# A nanobody against a bacteriocin immunity protein

The target is a bacteriocin immunity protein from a Candidatus Pacearchaeota archaeon.

Target sequence: MAKNDYEKKTAKEMLNLVEQYIKSQDKKPFAEKLNKLSNDVYYKNQSRVSQKMIDLSLAIHSFTQACLSGGRFQDLEEFVPDLKEIIGG

Starting nanobody, numbered sequentially along the chain: QVQLQESGGGLVQTGGSLRLSCKASGRTSSLKIMAWSRQAPGKQREFVASINLRSGSAYYSGSVKGRFTVSRDNAKETVYLQMNDLKPEDSAVYYCAAKYFAMPTDDLAFYSYWGRGTQVTVSS

Backbone model:
């Protein structure tokens, strides 16, 4: 329980990328990094994270995939509270 | 991961009513939004209405607001579109759509899953 550093570390990395995405005019590189990181969590690392993190990673991957496919980079703010909860918990 | 199946389309007179259904199956517990879109011949697919599956909050395009009501039955994993005061310009194939995140609600490019559609035809 206190040893689940992978989940909190990864959620911190995702939150940092989300905040950079929100602040940047050129959002594409942060969407790409989020898409890859969320993909790795969901498809390769489910056993290392909570169900909440699994579901969040699927949502972030789906969102960023839509952004990258369409070239429209909508706001990622809705994921911030859930990422903060995982980090604080 | 999610399959969507619409039903309830048909032929109806101007001023009439129809109720569409969309049943979701598969990985449905993570879905946040289900929505209705429509496409008339020769036109682009357009957003009609959406519902947040957790809160029940609904959002409508201006062309249908006040005439259409979207609702949910979570026990049946089904969303409905009640269409009242139908007009010939409402004639279209109606599509159900779904996604794992709330925003944006009315940009169809962000919907990951789509049904095959159901035809609604409103006669004059």
């Amino acid at each position: 329980m206190a040893k689940n550093d992978y989940e909190k570390k990864t959620a911190k990395e995702m939150l940092n990328l989300v905040e950079q995405y929100i602040k940047s005019q050129d959002k594409k590189p942060f969407a790409e990094k989020l898409n890859k990181l969320s993909n790795d969590v969901y498809y390769k690392n489910q056993s290392r994270v909570s169900q909440k993190m699994i579901d969040l990673s699927l949502a972030i991957h789906s969102f960023t995939q839509a952004c990258l496919s369409g070239g429209r980079f909508q706001d990622l703010e809705e994921f911030v509270p859930d990422l903060k909860e995982i980090i604080g918990g | 991961q999610v399959q969507l199946q619409e039903s309830g389309g048909g032929l109806v007179q101007t001023g009439g009513s129809l109720r569409l259904s969309c049943k979701a199956s598969g990985r449905t517990s993570s879905l946040k939004i289900m929505a209705w879109s429509r496409q008339a011949p020769g036109k682009q697919r357009e957003f009609v209405a959406s519902i947040n599956l957790r809160s029940g909050s609904a959002y409508y395009s201006g062309s249908v607001k006040g005439r259409f009501t979207v609702s949910r039955d979570n026990a049946k994993e089904t969303v409905y579109l009640q269409m009242n005061d139908l007009k010939p310009e409402d004639s279209a194939v109606y599509y159900c759509a779904a996604k794992y995140f709330a925003m944006p609600t009315d940009d169809l490019a962000f919907y990951s899953y789509w049904g095959r559609g159901t035809q609604v035809t409103v006669s004059s």

All structures and binding changes here are computed predictions, not experimental observations.

## Round 1: S112->F

Relative to the starting design, S112->F is predicted to bind worse. In the binder's CDR3, S112 hydrogen-bonds to target S62, whereas phenylalanine rests against target S62 and Q65. Binder S30 gains packing on target D55, and binder K32 a salt bridge to target E78, but these apparently do not compensate. The starting design remains the current lead.

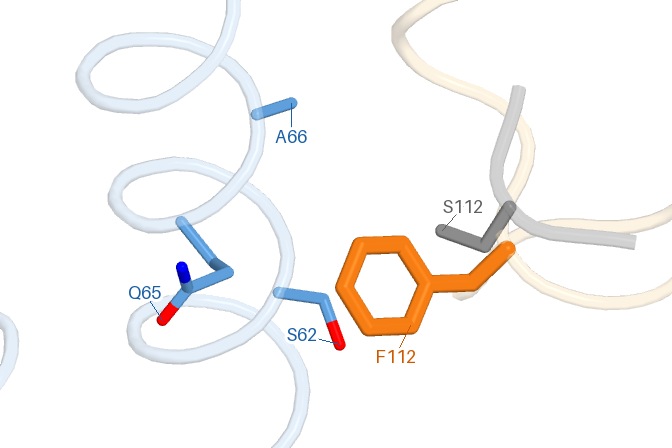
S112->F near target S62, Q65 and A66, with the old side chain gray, the new one orange and target residues blue. Throughout, dashed lines are the polar contacts of just the one model drawn; the text follows the consensus of the predictions, so the two can differ.

## Round 2: Y100->P + M103->S

With Y100->P + M103->S, the modelled association seems to improve. Both positions lie in CDR3. Proline keeps the tyrosine's contacts with target L58 and A59 and adds S62, while position 103 retains its backbone hydrogen bond to target E78. Binder S30 and S112 lose their hydrogen bonds to target D55 and S62, respectively.

Proline may fit the helix surface snugly and stiffen the loop, though this round cannot divide the credit between the replacements. The pair becomes the current lead.

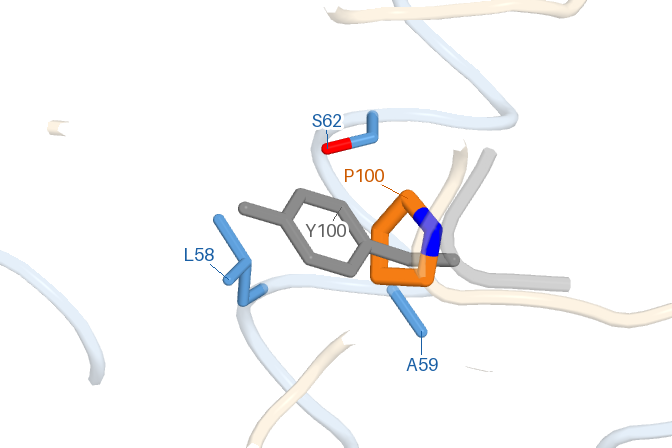
Y100->P beside target L58, A59 and S62.

## Round 3: F110->L

What F110->L does, in the prediction, is sharply reduce binding. The CDR3 phenylalanine lies against target F63, A66, C67 and Q74, and with leucine the binder has no reliable docked position. Hydrophobicity alone seems insufficient here, perhaps because the patch needs a broad, flat ring. F110 stays.

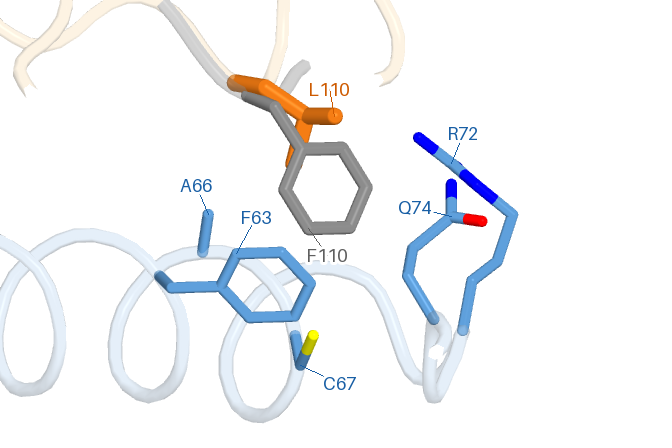
F110->L among target F63, A66, C67, R72 and Q74.

## Round 4: P104->F + F110->Y

Versus the current lead, the P104->F + F110->Y variant is predicted to be by far the weaker binder. At CDR3 position 104, phenylalanine keeps proline's contact with target Q74 and adds F63, and binder S103 gains a side-chain hydrogen bond to target E78. Y110, however, retains only target A66 from its former patch.

The added hydroxyl may fit poorly, or F104 may crowd the neighboring ring. The two effects cannot be separated, and neither replacement is kept.

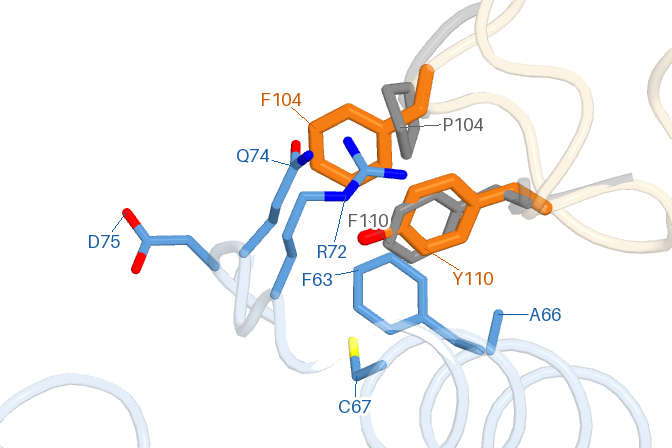
P104->F + F110->Y with target F63, A66, C67, R72, Q74 and D75.

## Round 5: R27->M

Once R27->M is made, the binder is expected to grip the target about as tightly as the current lead does. In the lead, this CDR1 arginine only grazes target Y42, Q46 and I54. Methionine settles against Y42, apparently a minor contact at the edge of the interface. R27 stays.

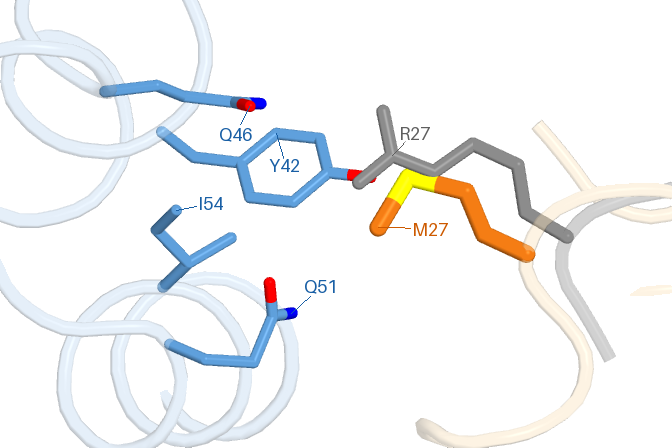
R27->M near target Y42, Q46, Q51 and I54.

## Round 6: R27->N + S112->F

Relative to the current lead, R27->N + S112->F probably binds worse in the model. Asparagine gives up arginine's glancing contacts and finds no stable partner. F112 presses on target S62, which serine only brushed, and binder P100 loses its own contact with S62.

Since S112->F was also unfavorable alone, its bulk is the likelier cause, although N27 may contribute. Both replacements are dropped.

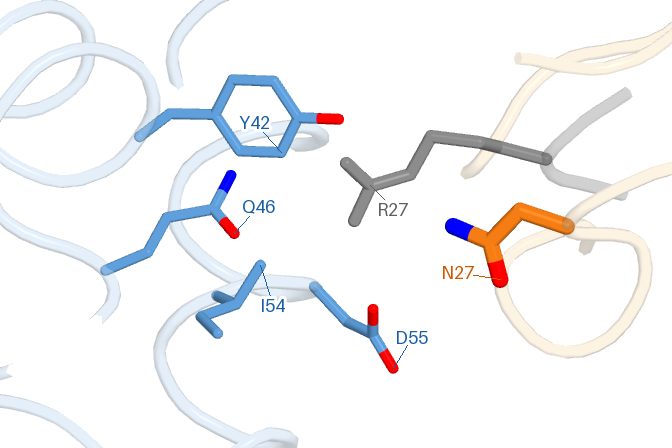
R27->N near target Y42, Q46, I54 and D55.

## Round 7: F110->G

With F110->G, the predicted association deteriorates severely. Glycine removes the ring that covers target F63, A66, C67 and Q74, and no dependable complex emerges. Together with the leucine result, this suggests that F110 anchors the interface. The lead is unchanged.

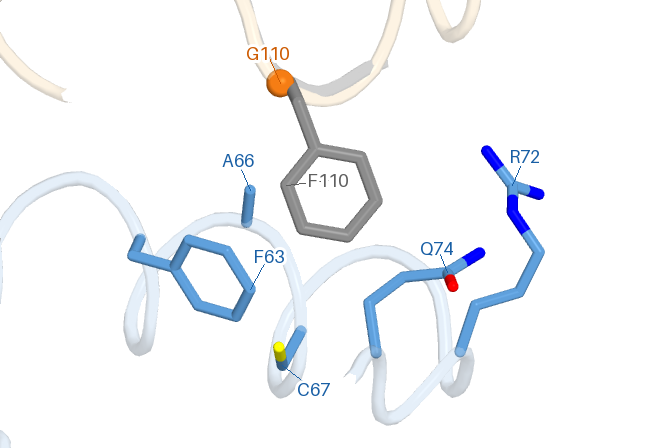
F110->G laid onto the earlier design's pose, with target F63, A66, C67, R72 and Q74.

## Round 8: Y113->M

What Y113->M does, basically, is leave predicted binding as it was. This CDR3 tyrosine just skims target L58, and methionine makes no lasting contact, so there seems to be little to lose here. Y113 is retained.

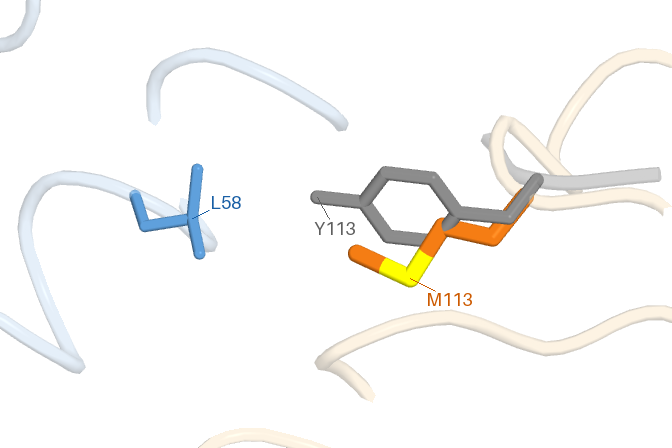
Y113->M near target L58.

## Round 9: A102->S

Versus the current lead, the A102->S variant is probably an equally good binder in the model. Both residues hydrogen-bond to target E78 through the CDR3 backbone, which plausibly explains why exchanging one small side chain for another matters little. A102 stays.

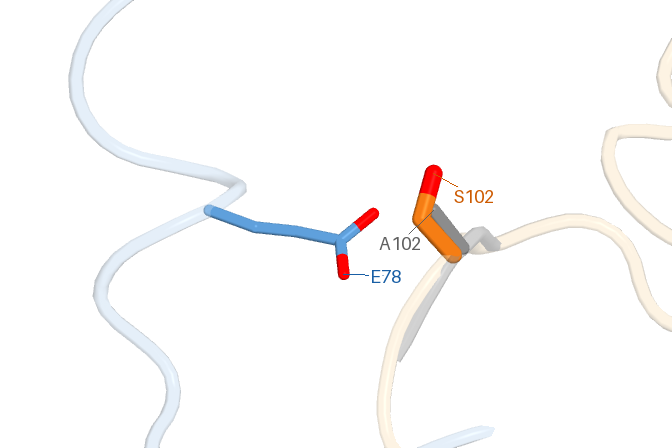
A102->S beside target E78.

## Round 10: P100->K + S103->R

Once P100->K + S103->R is made, the binder is expected to grip the target far more loosely than the current lead does. In the lead, P100 sits on target L58, A59 and S62, and the S103 backbone bonds to target E78. The variant cannot be placed on the target with confidence.

Long, positively charged side chains may be hard to accommodate in this closely fitted stretch, even with E78 nearby. Either replacement could be responsible, and neither is carried forward.

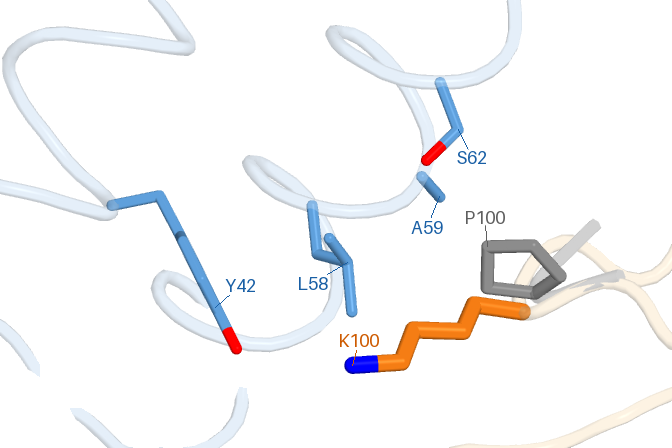
P100->K laid onto the earlier design's pose, with target Y42, L58, A59 and S62.

## Round 11: A109->D

Relative to the current lead, A109->D is predicted to bind better. The CDR3 alanine makes only faint contact with target A66 and R72. Aspartate lies against R72 and forms a salt bridge with it. That arginine sits in a target loop and also pairs with binder D107 in the starting design, so more negative charge appears to suit it. D109 joins the current lead.

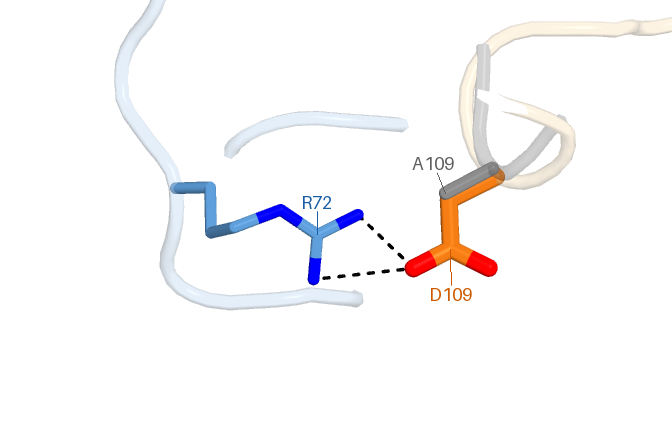
A109->D beside target R72.

## Round 12: P104->V

With P104->V, the modelled association seems to improve. Valine keeps proline's contact with target Q74 and extends to F63. Binder S103 gains a side-chain hydrogen bond to target E78, while binder D109 loses its packing against target R72 but keeps the salt bridge.

The same new contacts appeared in round 4, so valine may supply them without disturbing binder F110. This variant becomes the current lead.

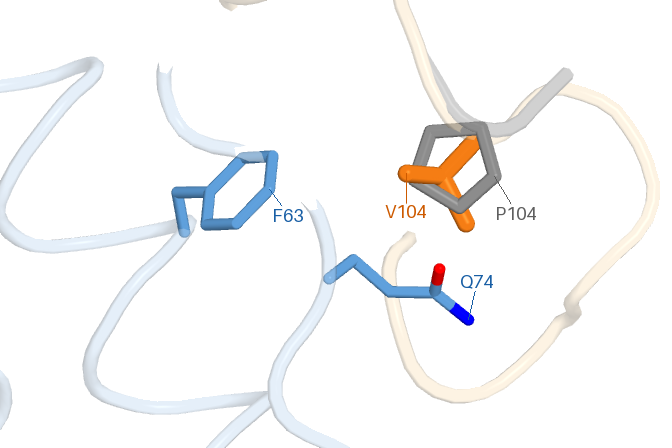
P104->V against target F63 and Q74.

## Round 13: F101->Y

What F101->Y does, in the prediction, is reduce binding. This CDR3 ring nestles against target S62, F63 and F79, and tyrosine keeps those contacts and adds A59. The contacts alone do not explain the loss, though burying a hydroxyl in a largely nonpolar site could be costly. F101 stays.

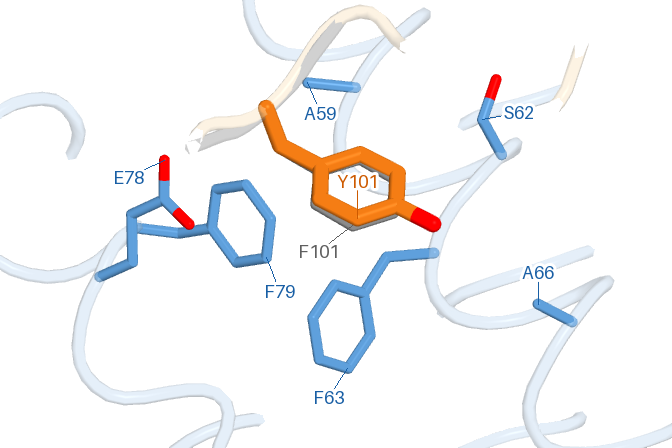
F101->Y among target A59, S62, F63, A66, E78 and F79.

## Round 14: S103->A

Versus the current lead, the S103->A variant is probably the weaker binder in the model. Alanine preserves the backbone hydrogen bond to target E78 but lacks the hydroxyl for the side-chain bond. A salt bridge that binder R27 makes with target D55 in this lead also disappears. The missing hydroxyl is the most direct explanation, and S103 is kept.

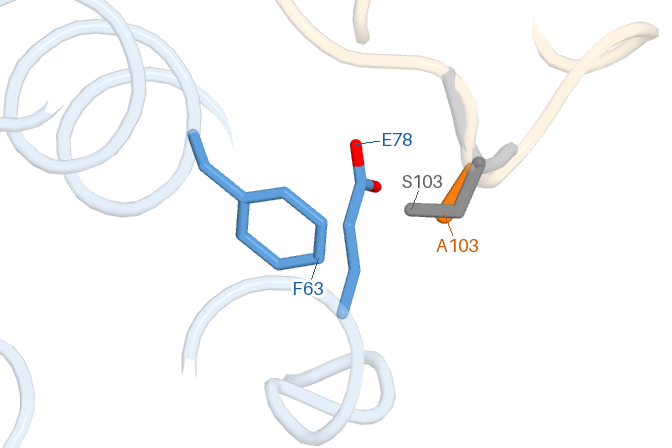
S103->A near target F63 and E78.

## Round 15: P100->F

Once P100->F is made, the binder is expected to grip the target more loosely than the current lead does. Like the original tyrosine, phenylalanine touches target L58 and A59 but misses S62, and binder S30 again hydrogen-bonds to target D55. This single replacement supports the idea that proline's compact shape or rigidity helped in round 2. P100 stays.

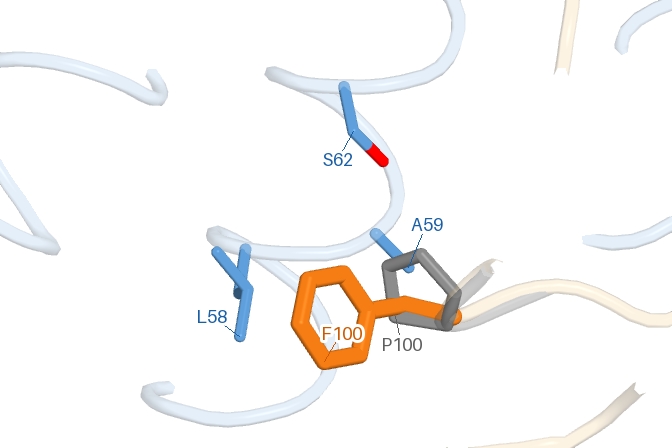
P100->F beside target L58, A59 and S62.

## Round 16: R27->L

Relative to the current lead, R27->L is predicted to bind about the same. Leucine gives up the salt bridge to target D55 and only brushes target Y42. The bridge therefore seems to add little, which also points to the hydroxyl as the important loss in round 14. R27 remains.

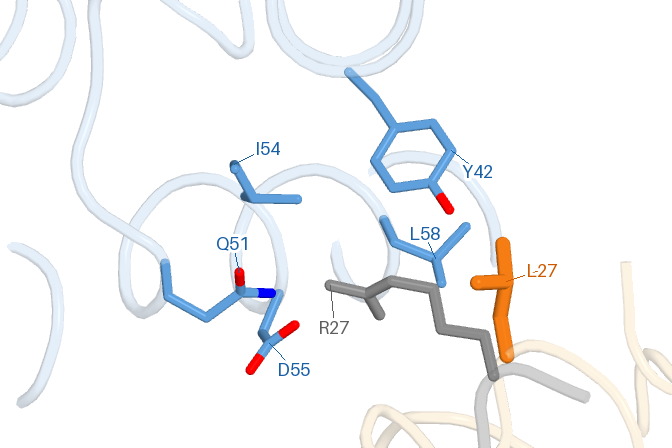
R27->L near target Y42, Q51, I54, D55 and L58.

## The final design

The best design overall carries Y100->P + M103->S + P104->V + A109->D, all in CDR3. It is predicted to bind far better than the starting nanobody, with a confidently modelled interface.

Final sequence: QVQLQESGGGLVQTGGSLRLSCKASGRTSSLKIMAWSRQAPGKQREFVASINLRSGSAYYSGSVKGRFTVSRDNAKETVYLQMNDLKPEDSAVYYCAAKPFASVTDDLDFYSYWGRGTQVTVSS

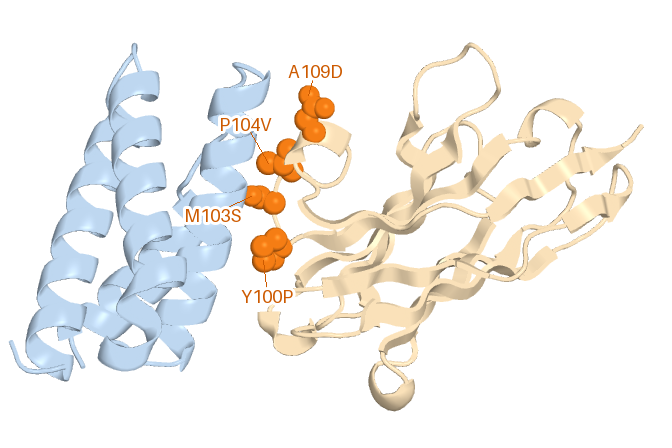
The whole final complex, with the target pale blue, the binder pale orange and side chains that differ from the start as orange spheres.

## What this target wants

The predictions favor a CDR3 that lays two phenylalanines on the target's helices: F110 over target F63, A66, C67 and the loop residue Q74, and F101 against target S62, F63 and F79. Around them, compact side chains do best, with proline at binder position 100 on target L58, A59 and S62, and valine at 104 on target F63 and Q74.

The favored polar contacts center on two target residues. E78 takes backbone hydrogen bonds from binder positions 102 and 103, along with a bond from the S103 hydroxyl. R72 pairs with binder D109 and with D107, which is never varied here. Binder position 27 tolerates methionine or leucine, 102 serine and 113 methionine, all without predicted gain.

The predictions argue against shrinking binder F110, adding a hydroxyl to F101, removing the one on S103, or placing phenylalanine at 100 or 112. They also strongly disfavor P104->F + F110->Y and P100->K + S103->R, although those replacements are judged only as pairs.